# Mutations at the interface of a minibinder and an Apea-like HEPN domain protein

Target, an Apea-like HEPN domain-containing protein from Faecalibacterium: MKIRDFELKDQTVLEIGKFAILWNWFEKEFCHNECNYKELKKVAPYVKIDFQSQKDLAEVFEQRRFLFEQMIEEYVRTALYPDNAKRPKTEPEERKAMEGFLAQKEEYIVLGCLMSIYRIRCNMMHGLKIVEQLDDQYELFKAVNGVLESIR

Starting minibinder, 93 residues: GPSRADRREYRATLRELRRANRELIRQARREGATPAQLRKYRRQFRTHLRNAVEYQRRKNLSGPEFRRYAEQNFKKLRGYVRSEVRTGWPVRP

The predicted pose of the binder on its target:
Amino acid sequence: MKIRDFELKDQTVLEIGKFAILWNWFEKEFCHNECNYKELKKVAPYVKIDFQSQKDLAEVFEQRRFLFEQMIEEYVRTALYPDNAKRPKTEPEERKAMEGFLAQKEEYIVLGCLMSIYRIRCNMMHGLKIVEQLDDQYELFKAVNGVLESIR
Amino acid sequence: GPSRADRREYRATLRELRRANRELIRQARREGATPAQLRKYRRQFRTHLRNAVEYQRRKNLSGPEFRRYAEQNFKKLRGYVRSEVRTGWPVRP
């Protein structure tokens, strides 16, 4: 499939499109506002996620560990405007939850998993992903969608 | 626990990656990376090595499995460092 000057596999484009729909559904169903950390902290106790689906996503992140660490350390605003941007006050708590999810600490699995997916949404929607490399992220979006589809 | 051969493979892998990272840092400097960027790239590499060793212990990886994991993740780190130096923008998952 060709989008402007970018050649992407049809399966990648379809999986990203599925992600956009699933995240919009989740955000509408569970959050009053944007599903940022503050909102996700409130809703995580009421979200049920399939254990194997979230474990599969954690392993995809382990195979991409540098990108996961960079996702933890850098926010959209700090990446775009490194001289002027402020880190959110919730950054230490967000980091703890995301690291806890990757380490499979039970108290952080749901919150950290959802927070990691939210960070992927932010990166996708704010132009930080390299479009020419999206085909290399097909397995990431597939694992993310597996989690989102499992939510009850 | 890991065999003697596995432990030798772990050490060889770490030594080779440290050498490769020194070359990456020299190249980044030649291409105009700022002192702040170079400090960041060195920190990112230290974090990569720490995470790779922790993953090896948690998953009980053999020497070859550890090498594969650590080298694949380093290649991604290297690609992103090179891209950031060239474009000025970091890459995200």

The site centred on a helical stretch of the target from Glu59 to Glu74, where charged Glu62, Arg64 and Arg65 lay beside nonpolar Phe66 and Leu67. It extended to the target loop around Gly127 to Ile130 and the helix that follows. Binder helices 2 and 3 faced the helical stretch, and the binder's C-terminal tail reached the loop. Nothing was measured: all structures were computed, and every binding outcome was inferred from them. Each step was compared with the reference, the best design up to that point.

## Helix 3 and the C-terminal tail

Bearing Tyr69→Asn in helix 3, the binder was predicted to bind far less strongly. The tyrosine had rested against target Glu62 and Gln63 and hydrogen-bonded to the Glu62 backbone. The variant could not be placed reliably, so it is only an inference that asparagine was too small to cover this patch.

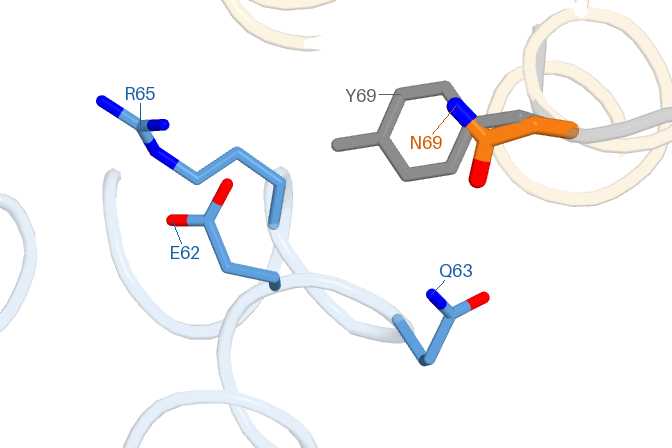
Tyr69→Asn laid onto the earlier pose, with the old side chain gray, the new one orange, and target Glu62, Gln63 and Arg65 blue. Here and below, any dashes link polar atoms that lie close in one sampled model; the description keeps to bonds found in a majority of the models.

With Trp89→Arg present in the tail, the binder's modelled hold tightened. Tryptophan had made no consistent contact, whereas arginine hydrogen-bonded to the backbone of target Gly127. A long, flexible donor probably suited this loop, and the variant became the reference.

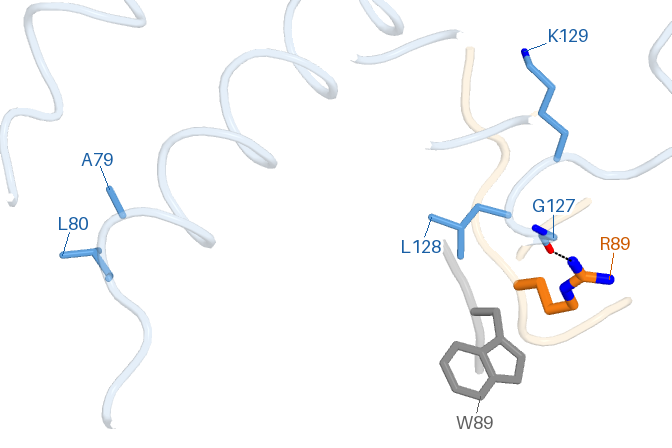
Trp89→Arg beside target Gly127, Leu128 and Lys129.

When Pro93→Leu was introduced at the C terminus, the predicted complex was about as tight as before. Leucine kept proline's contacts and added target Phe61, Phe68 and Leu140. However, binder Thr47, Tyr69 and Asn73 lost interactions, which may have offset the extra nonpolar packing. The reference kept proline.

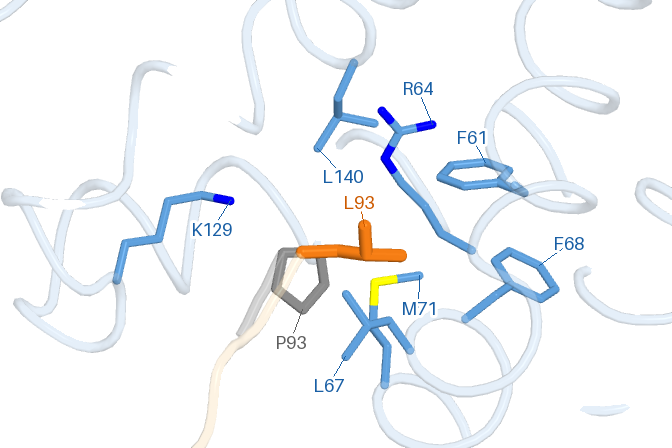
Pro93→Leu among target Phe61, Leu67, Phe68, Met71 and Leu140.

The tail variant Arg92→Gln showed a loss of predicted affinity. Arginine had formed a salt bridge with target Glu74, lain against Asn123 and Leu128, and bonded through its backbone to Lys129 and Gln137. Neutral, shorter glutamine retained only the Leu128 contact, suggesting that the charge pair helped anchor the tail.

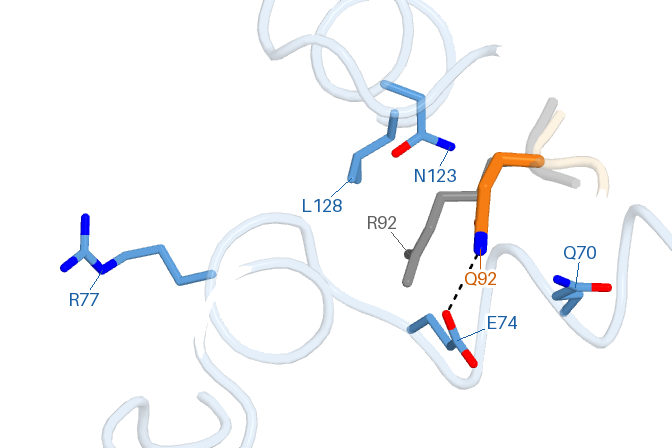
Arg92→Gln near target Glu74, Asn123 and Leu128.

Carrying Asn73→Arg in helix 3, the binder was expected to bind much less strongly. Asparagine had touched target Gln63 and hydrogen-bonded to the backbone of Glu62 and Arg65. No dependable arrangement of the complex emerged with arginine, which was plausibly too long for a position so close to the target's main chain.

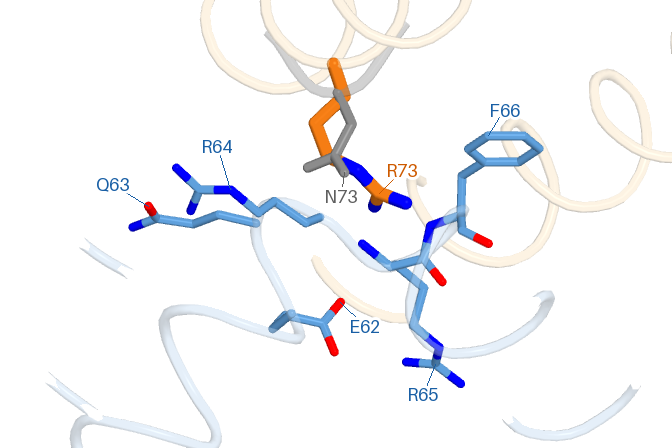
Asn73→Arg alongside target residues Glu62 to Phe66.

Once Lys76→Asp was present in helix 3, the computed hold tightened greatly. Lysine had bonded to the backbone of target Gln63 but placed its positive charge near Arg64. Aspartate formed a salt bridge with that arginine, probably turning repulsion into attraction. The binder shifted, bringing its Gln72 against target Arg64 while its Asn51 lost hydrogen bonds. Asp76 was carried forward with Arg89.

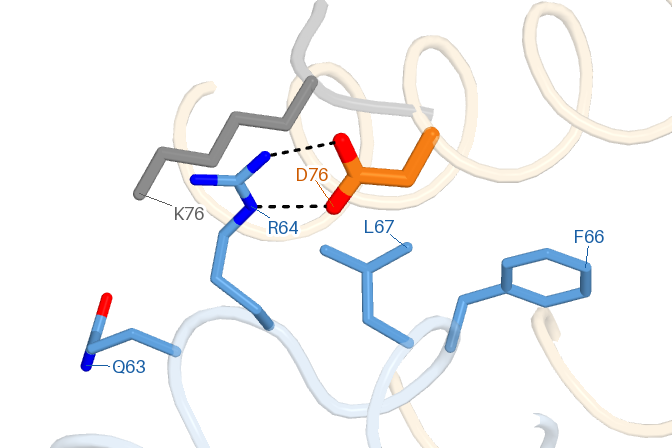
Lys76→Asp with target Gln63, Arg64, Phe66 and Leu67.

When Tyr55→His, Tyr69→Trp and Asp76→Asn were introduced together, the modelled complex was far weaker. In a shifted pose, His55 of helix 2 only grazed target Glu62 and lacked tyrosine's hydrogen bonds to Glu59 and Gln63. Binder Trp69 still covered target Glu62 and Gln63 but made no hydrogen bond, and Asn76 gave up the salt bridge to target Arg64. This step could not apportion the loss.

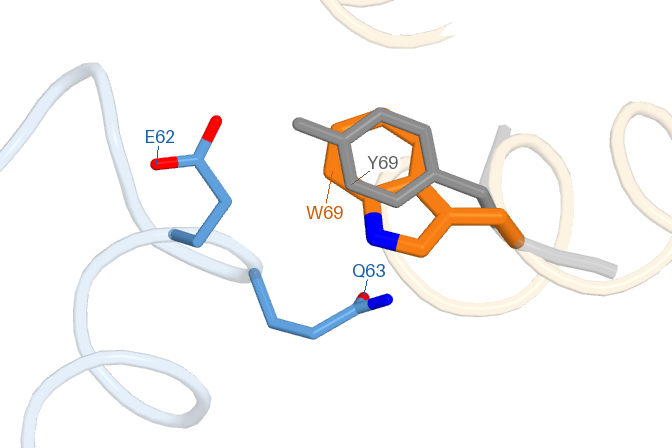
Tyr69→Trp beside target Glu62 and Gln63, with the old binder laid onto the new pose.

Pro93→Leu, now made on the reference containing Asp76, gave a gain in predicted affinity. Here proline had no stable contact, whereas leucine reached target Phe61, Leu67, Phe68 and Leu140 and bonded through its backbone to Lys129. The mutation may have mattered more this time because it engaged an otherwise idle terminus. Leu93 entered the reference.

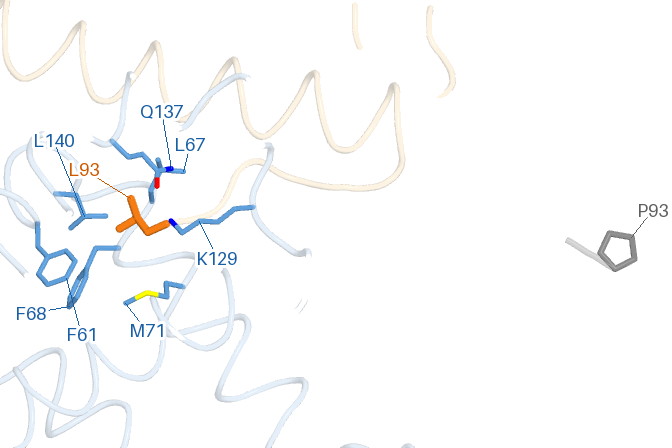
Pro93→Leu among target Phe61, Leu67, Phe68 and Leu140, with the old binder laid onto the new pose.

Bearing Val91→Tyr in the tail, the binder bound with essentially unchanged predicted strength. Tyrosine stayed against target Leu67 and Gln133 and added hydrogen bonds to Asp136 and Gln137, but lost valine's contact with Ile130. The new polar bonds may only have repaid the lost packing, and the reference kept valine.

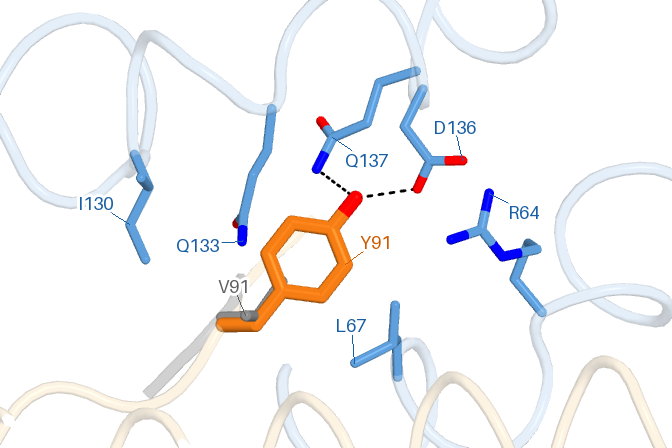
Val91→Tyr near target Leu67, Ile130, Gln133, Asp136 and Gln137.

## Helix 2 and the target's glutamates

With Asn51→Asp, Tyr55→Glu and Tyr80→Gln present, the predicted hold loosened sharply. In helix 2, Asp51 lost asparagine's contacts with target Arg65 and Glu69, and Glu55 set a negative charge beside target Glu62. In helix 3, Gln80 still met target Phe66 but no longer Gln70. Adding acids opposite an acidic surface was a likely cost, though no mutation was tested alone.

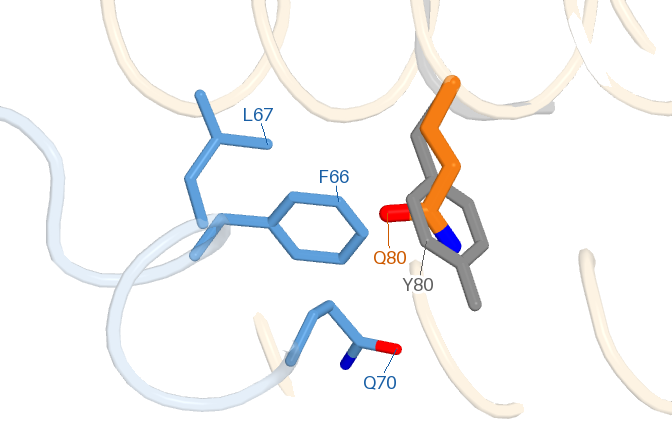
Tyr80→Gln beside target Phe66, Leu67 and Gln70.

When Lys59→Glu was introduced in helix 2, the computed complex was little different. The binder's lysine had only brushed the target's Glu59, and its replacement made no lasting contact. The position seemed too peripheral for a charge reversal to matter, and lysine stayed.

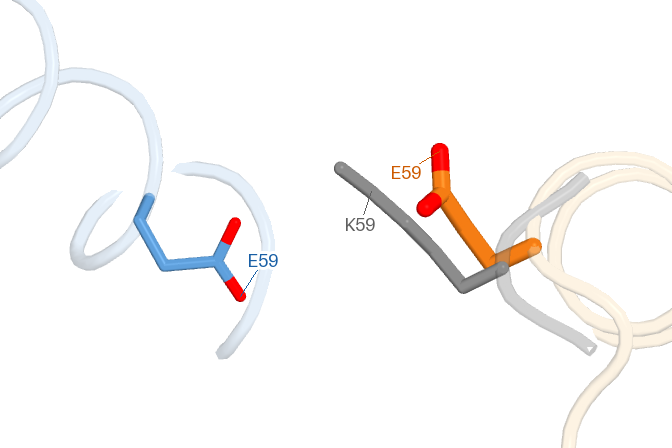
Binder Lys59→Glu opposite target Glu59.

The variant combining Asn51→Tyr, Tyr69→Glu and Leu93→Ile showed a large loss of predicted affinity. Binder Tyr51 preserved the contacts with target Arg65 and Glu69, and Ile93 remained in the nonpolar pocket. The glutamate at binder position 69, however, lost all of tyrosine's interactions with target Glu62 and scarcely reached Gln63. It was the likeliest cause, given the earlier asparagine result there, but was not isolated.

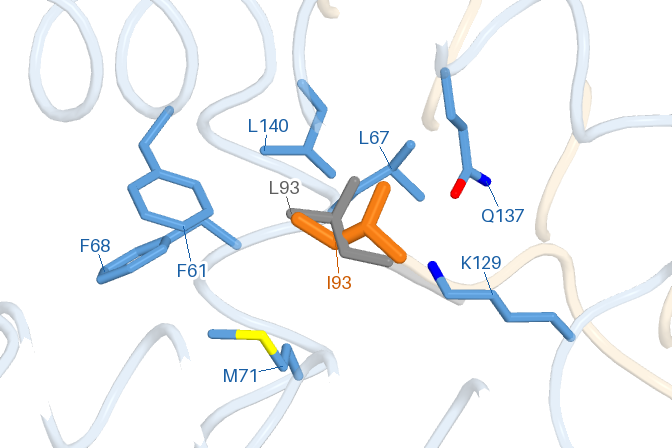
Leu93→Ile among target Phe61, Leu67, Phe68, Met71 and Leu140.

## The surface around target Arg64 and Phe66

Bearing Asp76→His, the binder was predicted to bind less strongly. Histidine still lay against target Arg64 and Leu67, but the salt bridge to Arg64 was gone. Packing by a mostly neutral ring apparently could not replace the charge pair, even though aspartate had sat near the like-charged target Asp136.

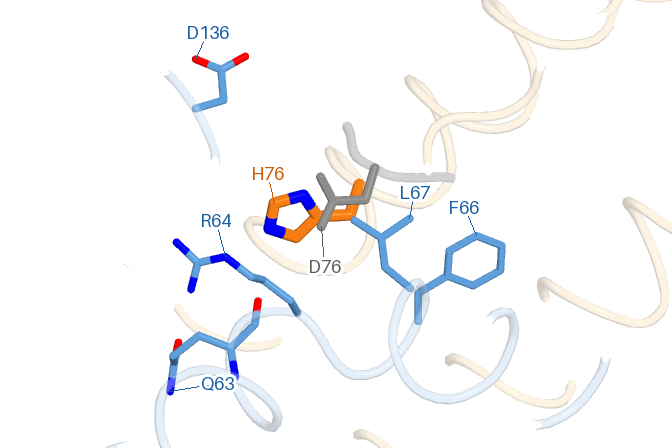
Asp76→His with target Arg64, Leu67 and Asp136.

With Asp76→Asn in place, the modelled hold loosened greatly. Asparagine hydrogen-bonded to the backbone of target Gln63 but lost both the salt bridge and the packing against Arg64 and Leu67. Because it is nearly the same size as aspartate, the result pointed to charge as the important property. The lost packing may explain why it fared worse than histidine.

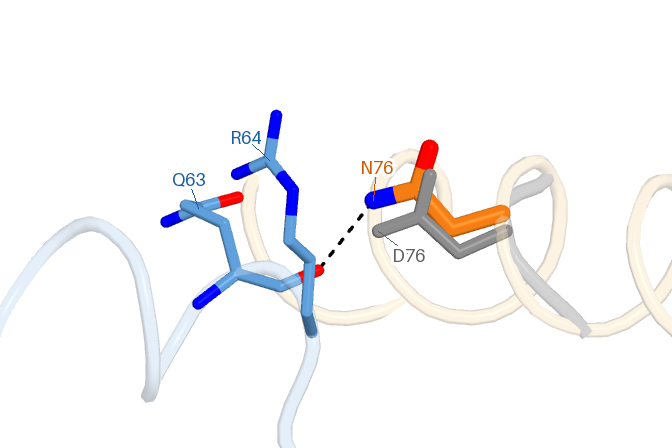
Asp76→Asn near target Gln63 and Arg64, with the old binder laid onto the new pose.

When Glu23→Arg, Arg58→Ala and Leu77→Lys were introduced, the predicted complex was about as tight as the reference. Position 23 in helix 1 engaged the target in neither form, and Lys77 in helix 3 leaned on target Phe66 as leucine had, presumably through its aliphatic stem. In helix 2, Ala58 gave up a salt bridge with target Glu62 but also removed a positive charge near Arg65, effects that may have cancelled. None was kept.

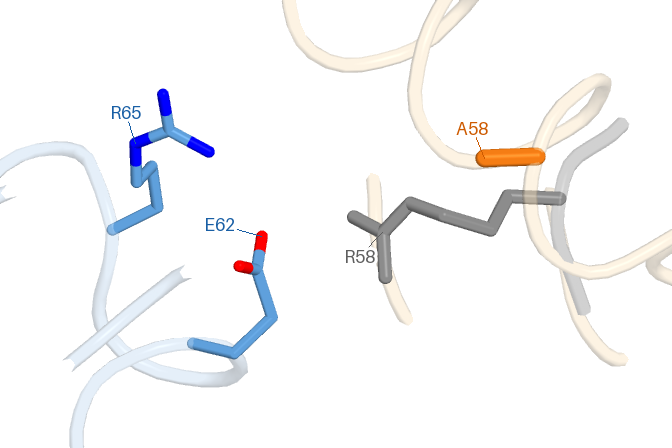
Arg58→Ala opposite target Glu62 and Arg65.

Tyr69→Trp alone left predicted affinity near parity. Tryptophan kept the hydrogen bond to the backbone of target Glu62 and lay against Gln63 and Arg65. A large aromatic side chain with a donor thus seemed sufficient, which suggested that the earlier loss involving Trp69 depended on the accompanying mutations. Tyrosine remained in the reference.

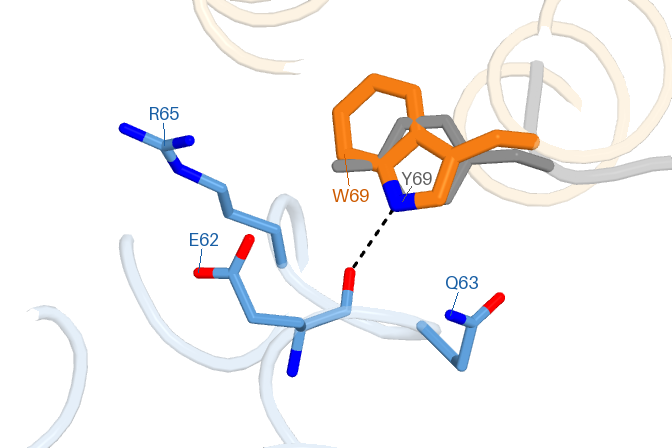
Tyr69→Trp beside target Glu62, Gln63 and Arg65.

Carrying Asp76→His, Tyr80→His and Arg89→Tyr, the binder was expected to bind far less strongly. His76 lacked the salt bridge to target Arg64, His80 kept target Phe66 but lost Gln70, and Tyr89 settled on target Ile130, where arginine had made only slight contact. The drop exceeded that for Asp76→His alone, implying a further cost from one or both of the other mutations.

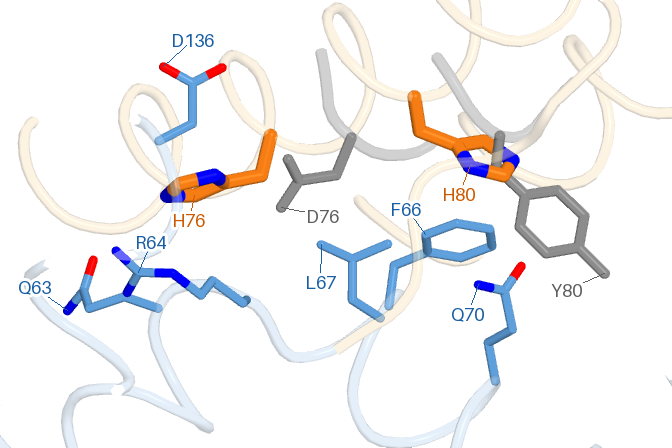
Asp76→His and Tyr80→His with target Arg64, Phe66, Leu67 and Gln70.

With His48→Ile, Gly79→Asp and Val91→Tyr present, the computed hold tightened. Ile48 in helix 2 packed against target Phe66, where histidine had made no regular contact. Tyr91 hydrogen-bonded to target Asp136 and Gln137, this time keeping Ile130. Asp79 in helix 3 brought a like charge near target Asp136, but binder Lys75 gained a salt bridge to that residue. Since Val91→Tyr alone had changed little, the gain probably needed at least one of its partners. All three were carried forward.

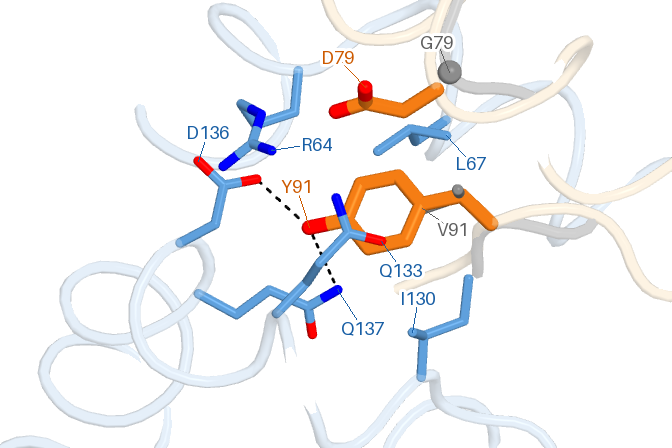
Val91→Tyr and Gly79→Asp near target Ile130, Gln133, Asp136 and Gln137.

## The interface as a whole

The best design in the series combined His48→Ile, Lys76→Asp, Gly79→Asp, Trp89→Arg, Val91→Tyr and Pro93→Leu. It ranked far above the start in predicted binding, and its interface was modelled with confidence.

Final sequence: GPSRADRREYRATLRELRRANRELIRQARREGATPAQLRKYRRQFRTILRNAVEYQRRKNLSGPEFRRYAEQNFKDLRDYVRSEVRTGRPYRL

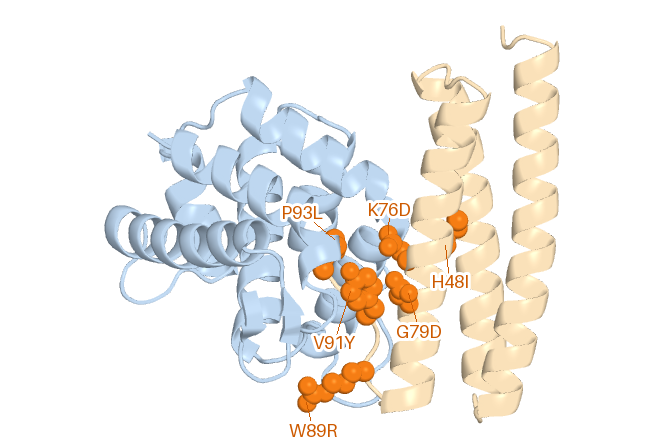
The whole final complex, with the target pale blue, the binder pale orange, and side chains that differ from the start as orange spheres.

The predictions favored an interface carried largely by binder helix 3. They preferred aspartate at 76 facing target Arg64, compact asparagine at 73 against the target backbone, and tyrosine or tryptophan at 69 over target Gln63. In the tail, they favored arginine at 92 for target Glu74 and arginine over tryptophan at 89. Leucine at 93 suited the pocket of target Phe61, Leu67, Phe68 and Leu140, though it helped only once Asp76 was present.

Support for isoleucine at binder position 48 and tyrosine at 55, 80 and 91 came only from combined mutations and was less certain, while positions 23, 58, 59 and 77 tolerated the changes tried. The predictions argued against a neutral or positive residue at 76, a small polar one at 69, a long one at 73 and loss of the charge at 92. More tentatively, they disfavored acids at binder positions 51, 55 and 69, which faced the target's glutamates.